Engineer: The target is a carrier domain-containing protein from Planctomycetota, possibly just one domain of it: MDRTELSQMLLELVEDETGDKFSEISDDTDLRTGLRLDSLDMVSLILKIETRLSIKIESDELNGVTTVGRMLDLLQAKLDSCADRKAA

The starting binder is a nanobody: EVQLVESGGGLVKPGGSLRLSCAASGFTFSSSIMAWFRQAPGKEREFVSAINEAGYTLYADSVKGRFTISRDNAKNSLYLQMNSLRAEDTAVYYCAARVPGPGGGSTNYWGQGTLVTVSS

Folding the sequences together gives this model.
């Protein structure tokens, strides 16, 4: 899944979580303040991502993941790591 | 009316175990994400564990390997099995539900809390 597809998936899930539509988001958009996600909203989002992508995200990996761009970087890294392990 | 009622808190020695329960009513439990949070005296409320409608779980680093979240959709109940308890686990534990809305979005609900004290 490329970064554009991941970004579209993330936007879809965020809109489902909030009930809001977002006309424009960028890598610099803050997940909490820019998308209005509290702690339980974030937990819900993480669990939906894990389900959708069949990956495991550890809570310490989320340290410093405050923006859309940082979240997408994490997800890409998780998918690349999963593919590498499978290939090995 | 949405209700979340926690029980099972109490005083326990370090290394001991407790099982918390949360009885839920007033919403479709099987479609909701359920979670445990806790708040220690003088601290902000912090995430402990969550379980979604499909059974996927998430744990805070500090409790991983010691706590197990589970749900029983037939009984509308959420559980937290707490093993190898430490003094730093002392807190009020809150049950939380994230309930999907009819028009999209979700609403978060919180219980009143149950006190867990881990002390020698």
């Amino acid at each position: 899944m490329d970064r554009t597809e991941l970004s579209q998936m993330l936007l879809e899930l965020v809109e489902d979580e909030t009930g809001d539509k977002f006309s424009e988001i960028s890598d610099d958009t803050d997940l909490r303040t820019g998308l209005r996600l509290d702690s339980l909203d974030m937990v819900s989002l993480i669990l939906k991502i894990e389900t959708r992508l069949s990956i495991k995200i550890e809570s310490d990996e989320l340290n410093g993941v405050t923006t859309v761009g940082r979240m997408l970087d994490l997800l890409q890294a998780k998918l690349d790591s999963c593919a590498d392990r499978k290939a090995a | 009316e949405v209700q979340l009622v926690e029980s099972g808190g109490g005083l326990v020695k370090p290394g001991g175990s407790l099982r918390l329960s949360c009885a839920a009513s007033g919403f479709t439990f099987s479609s909701s994400i359920m979670a445990w949070f806790r708040q220690a005296p003088g601290k902000e409320r912090e995430f402990v564990s969550a379980i979604n409608e499909a059974g996927y779980t998430l744990y805070a680093d500090s409790v991983k390997g010691r706590f197990t979240i589970s749900r029983d959709n037939a009984k509308n109940s959420l559980y937290l099995q707490m093993n190898s308890l430490r003094a730093e686990d002392t807190a009020v534990y809150y049950c939380a539900a994230r309930v999907p809305g009819p028009g999209g979005g979700s609403t978060n609900y919180w219980g009143q809390g149950t006190l867990v004290t881990v002390s020698s």

How does it sit on the target?

Analyst: All structures and outcomes here are computed predictions, and none comes from an assay. Numbering runs sequentially along each chain, with no antibody scheme.

The site is mostly helical. The binder's framework residue Phe37 rests on target Ser39 and Leu40, and its Phe47 on target Val43. In CDR1, Ile33 meets target Ser44. CDR2 lies against target Val43, Ile46, Leu47 and Thr51, and its backbone hydrogen-bonds to target Lys56 and Ser59. In CDR3, Arg98 and Asn108 engage the target's acidic Glu17, Asp38 and Asp41, along with its Leu40.

Engineer: What is your verdict on A35W: a help, a hindrance, or neither?

Analyst: A predicted hindrance. Ala35 in CDR1 only grazes target Leu40, and with tryptophan the binder finds no reliable placement. The space is probably too small for an indole ring. The starting design remains the parent sequence, on which the next candidate is built.

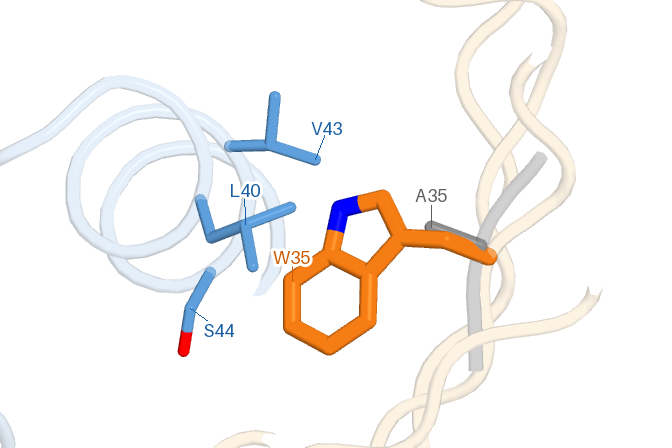
A35W is shown with the old side chain gray, the new one orange, and target Leu40, Val43 and Ser44 blue. In every panel, a dashed line is a polar contact in that particular model; the discussion ignores those that don't recur across predictions.

Engineer: Claim: G105N is predicted to bind better than the parent sequence. Agree or disagree?

Analyst: Disagree; it comes out about equal. Gly105 in CDR3 brushes target Asp16, while asparagine brushes target Thr18 and Gly19. The contact is marginal either way, and glycine stays.

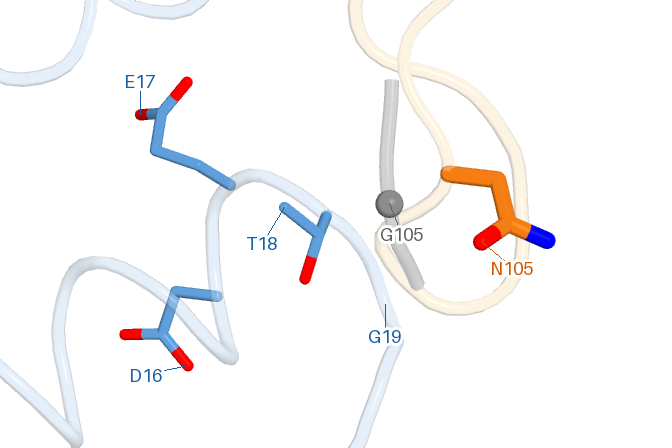
G105N is shown with target Asp16, Glu17, Thr18 and Gly19.

Engineer: Would N52D make a stronger or a weaker candidate?

Analyst: Stronger, by prediction. Asn52 in CDR2 lies against target Leu47 and hydrogen-bonds to target Thr51, whereas aspartate only skims that leucine. Binder Ile33 gains contact with target Leu47, and binder Asp61 settles against target Ser59 but nears the like charge of target Glu58. Binder Tyr56 leaves target Thr51, and binder Thr57 loses its backbone bond to target Lys56. These mixed changes do not explain the gain. N52D enters the parent sequence.

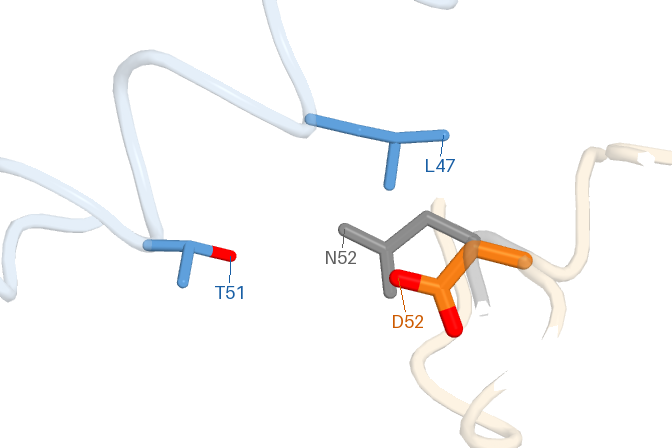
N52D is shown with target Leu47 and Thr51.

Engineer: Would I33V with A54Y tighten or loosen the grip?

Analyst: Neither, as modelled. Valine is a carbon shorter than the binder's Ile33 and hardly reaches target Ser44 and Leu47, and binder Arg98 loses a hydrogen bond to that serine. Position 54 in CDR2 makes no lasting contact as alanine or tyrosine. Neither replacement is kept.

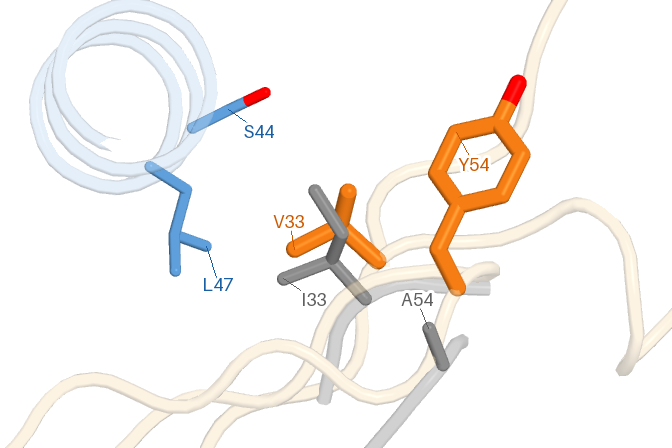
I33V and A54Y are shown with target Ser44 and Leu47.

Engineer: Is N108Y a help, a hindrance, or neither?

Analyst: A large predicted hindrance. Asn108 in CDR3 hydrogen-bonds to target Asp38 and Asp41 while resting on target Leu40. With tyrosine, no dependable binding arrangement emerges. A bulky ring probably cannot stand in for the compact amide beside those carboxylates, and asparagine stays.

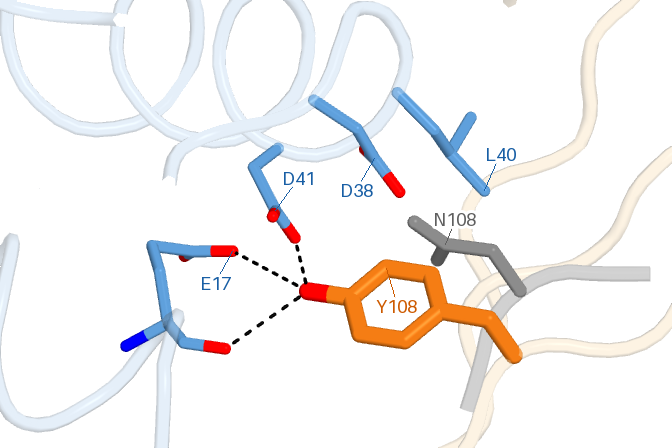
N108Y is shown with target Glu17, Asp38, Leu40 and Asp41.

Engineer: Claim: R98N with S106A improves predicted binding. Agree or disagree?

Analyst: Agree, it is predicted to bind better. Arg98 in CDR3 forms salt bridges with target Glu17 and Asp41 and contacts target Leu40 and Ser44. Asparagine gives up the bridges but hydrogen-bonds to that glutamate and still rests on the leucine. Binder Ser106 has no lasting contact, whereas Ala106 bonds backbone to backbone with target Glu17. The loop may fit more closely, though this candidate cannot divide the credit. Both replacements carry forward.

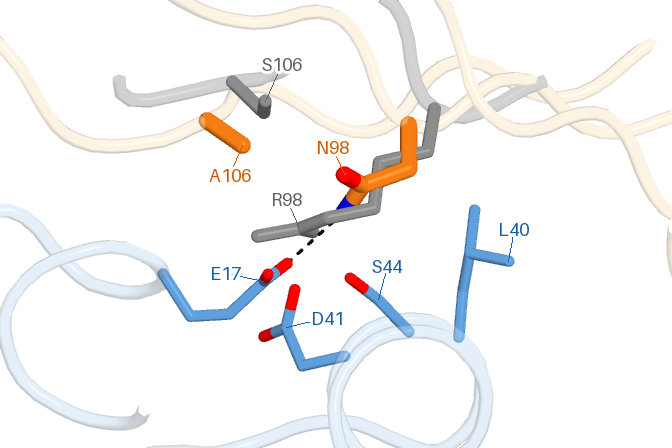
R98N and S106A are shown with target Glu17, Leu40, Asp41 and Ser44.

Engineer: Is a candidate with L58V and A106P stronger or weaker?

Analyst: Far weaker, by prediction. Leu58 in CDR2 now covers target Ile46 and Leu47, and the shorter valine reaches only the latter. Proline at binder position 106 touches target Glu17 but has no amide hydrogen to donate. The backbone bond there disappears, as does the one between binder Gly105 and target Asp16. Either replacement could be responsible, and both are dropped.

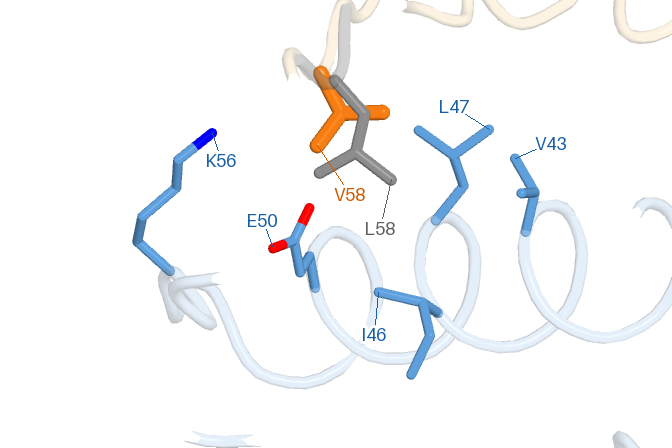
L58V is shown with target Val43, Ile46, Leu47, Glu50 and Lys56.

Engineer: Would Y56R tighten or loosen the grip?

Analyst: Tighten it, as modelled. Tyr56 in CDR2 lies on target Leu47 and Glu50 and hydrogen-bonds to the glutamate. Arginine keeps that packing, forms a salt bridge with target Glu50, and hydrogen-bonds to target Thr51 and the backbone of target Ile55. Its long stem and charged tip seem to suit a hydrophobic patch with an acidic edge.

Binder Thr57 and Tyr59 regain backbone bonds to target Lys56 and Ser59, and binder Asn98 bonds to target Ser44. In exchange, binder Leu58 leaves target Leu47, and binder Asp61 loses a bond to the backbone of target Asp60. Y56R joins the parent sequence.

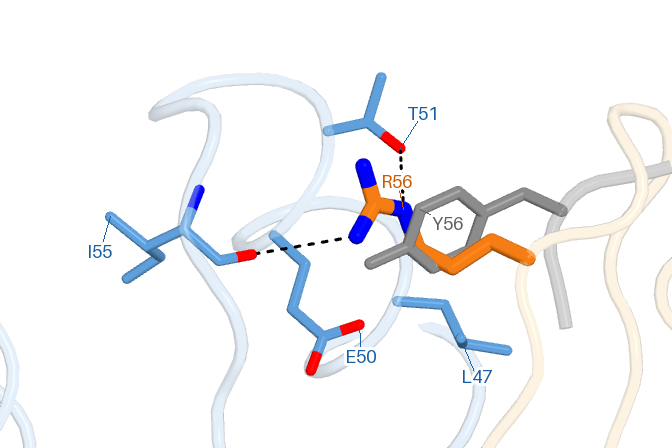
Y56R is shown with target Leu47, Glu50, Thr51 and Ile55.

Engineer: Your verdict on T57E: help, hindrance, or neither?

Analyst: Neither, the prediction says. This CDR2 position bonds to target Lys56 through its backbone, which glutamate does just as threonine does. The new charge finds no salt bridge, and threonine stays.

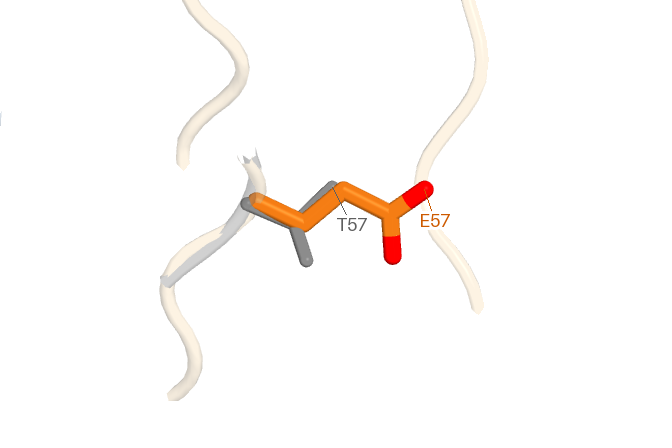
T57E is shown with no target residue close enough to be drawn.

Engineer: Claim: R56V is predicted to bind better than the parent sequence. Agree or disagree?

Analyst: Disagree; it is predicted to bind worse. Valine scarcely reaches target Leu47 and Glu50, and the arginine's salt bridge and hydrogen bonds vanish. Binder Asp52 gains packing on that leucine, apparently too little to compensate. Reach and polar bonding both seem to matter, and arginine stays.

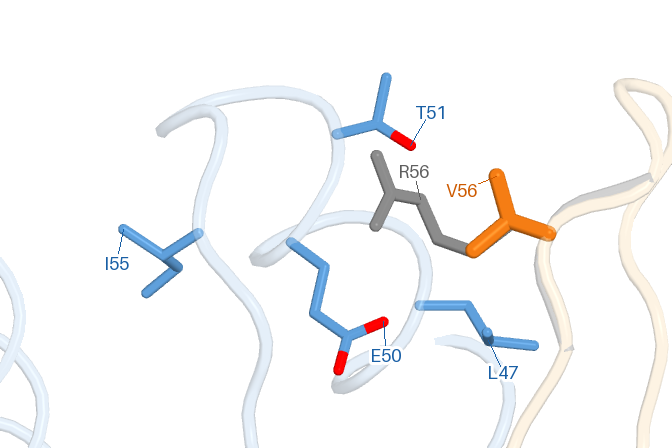
R56V is shown with target Leu47, Glu50, Thr51 and Ile55.

Engineer: Would A35L make a stronger or a weaker candidate?

Analyst: Weaker, as computed. Leucine presses against target Leu40 and Val43, going well beyond alanine's light touch. Binder Ile33 and Asn98 also reach target Lys48, and binder Ala106 bonds to the backbone of target Asp16. However, binder Arg56 loses its bridge to target Glu50 and its bond to target Thr51, and binder Asn98 leaves target Leu40. Taken with tryptophan, this suggests that bulk here disturbs the fit elsewhere. Alanine stays.

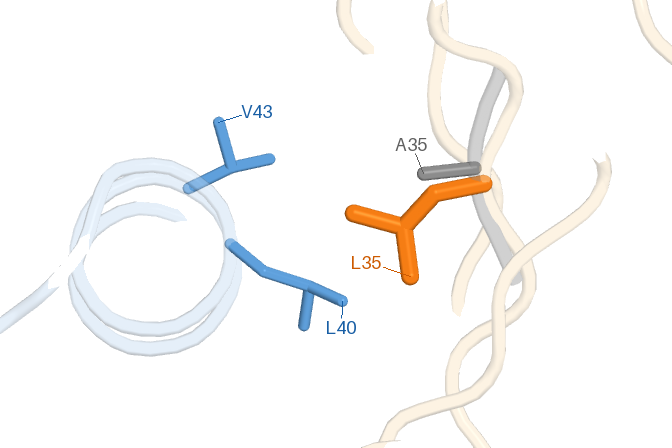
A35L is shown with target Leu40 and Val43.

Engineer: Would N108R tighten or loosen the grip?

Analyst: Loosen it greatly, by prediction. Arginine turns the hydrogen bonds with target Asp38 and Asp41 into salt bridges and still meets target Leu40, as binder Ala96 now does too. Binder Asn98 loses its bond to target Ser44, which hardly explains so large a drop. As with tyrosine, size may be the trouble. Asparagine stays.

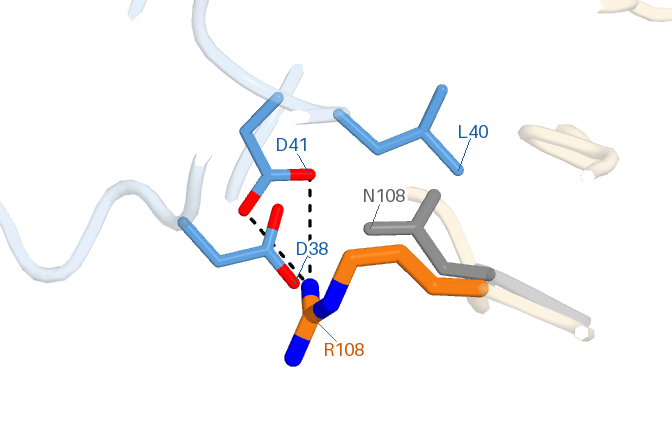
N108R is shown with target Asp38, Leu40 and Asp41.

Engineer: Are A97K and N108Y together a help, a hindrance, or neither?

Analyst: A large predicted hindrance. The binder sits differently on the target. In CDR3, Lys97 loses alanine's faint contact with target Leu40, and Tyr108 merely grazes target Val43, without asparagine's bonds to the target aspartates. N108Y is already damaging alone, and lysine does not rescue it. Neither is kept.

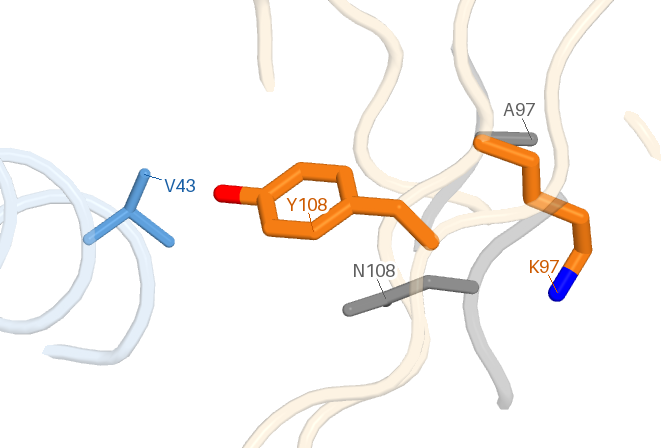
A97K and N108Y are shown with target Val43, the old binder laid onto the new pose.

Engineer: Claim: S31T improves predicted binding. Agree or disagree?

Analyst: Disagree; it is computed to be about equal. Neither serine nor threonine at this CDR1 position keeps contact with the target, so the extra methyl probably has nothing to meet. Serine stays.

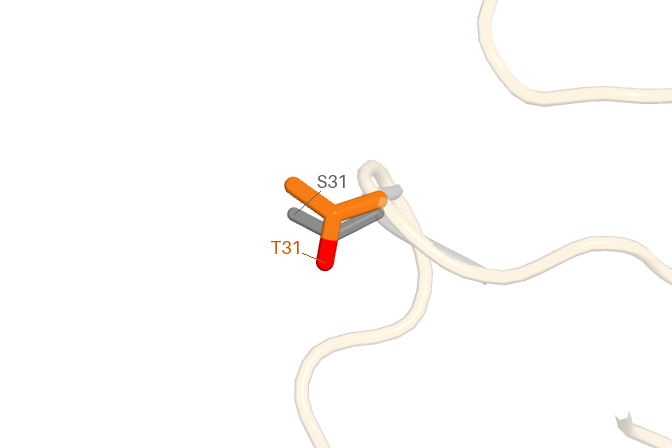
S31T is shown with no target residue near enough to draw.

Engineer: Is the S32A candidate stronger or weaker?

Analyst: Neither; it is predicted to be equivalent. This CDR1 residue stays clear of the target with or without its hydroxyl. Binder Asn98 loses its bond to target Ser44, which suggests that bond is dispensable. The parent sequence is unchanged.

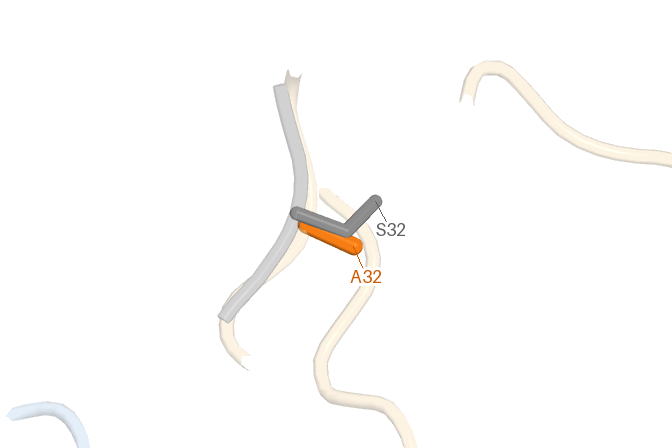
S32A is shown with no target residue within drawing range.

Engineer: Would G101R tighten or loosen the grip?

Analyst: Neither, as modelled. Gly101 in CDR3 has no lasting contact, and arginine only brushes target Thr18 and Gly19, pairing with no acidic side chain. Glycine stays.

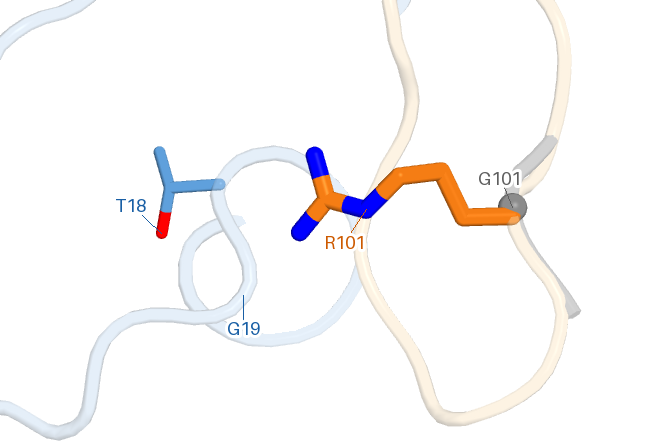
G101R is shown with target Thr18 and Gly19.

Engineer: Your verdict on N98R: help, hindrance, or neither?

Analyst: A predicted hindrance. Arginine recovers its salt bridges with target Glu17 and Asp41, but binder Ala106 loses its backbone bond to that glutamate, and binder Trp110 comes off target Leu40. This reversal isolates position 98 and favors asparagine, perhaps because its smaller size lets neighboring residues reach the target. Asparagine stays.

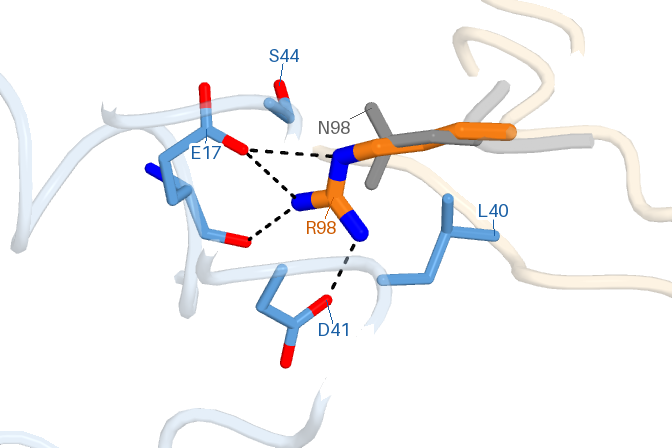
N98R is shown with target Glu17, Leu40, Asp41 and Ser44.

Engineer: Which design comes out best overall?

Analyst: The one carrying N52D, Y56R, R98N and S106A. It is predicted to bind far better than the start, with a confidently modelled interface. Its sequence is: EVQLVESGGGLVKPGGSLRLSCAASGFTFSSSIMAWFRQAPGKEREFVSAIDEAGRTLYADSVKGRFTISRDNAKNSLYLQMNSLRAEDTAVYYCAANVPGPGGGATNYWGQGTLVTVSS

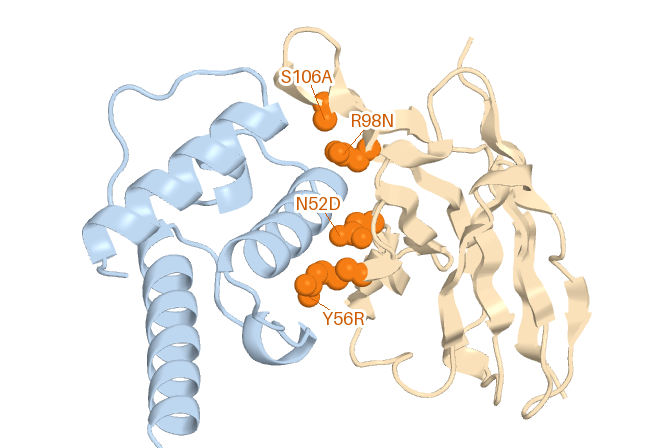
The whole final complex is shown with the target pale blue, the binder pale orange, and side chains that differ from the start as orange spheres.

Engineer: What does this target want from a binder?

Analyst: The predictions favor hydrophobic cover for target Leu40, Val43, Ile46 and Leu47, supplied by binder Ile33, Phe37, Phe47, Leu58 and Trp110. In CDR2, they favor a long, positive side chain at 56 to pair with target Glu50, and aspartate at 52 for unclear reasons. In CDR3, they favor compact amides at 98 and 108, with the backbone at 105 and 106 bonding to target Asp16 and Glu17.

They disfavor bulk at binder positions 35 and 108, a short hydrophobic side chain at 56, and valine at 58 combined with proline at 106. Opposite charge alone is a poor guide: arginine forms salt bridges at binder positions 56, 98 and 108, yet improves predicted binding only at 56.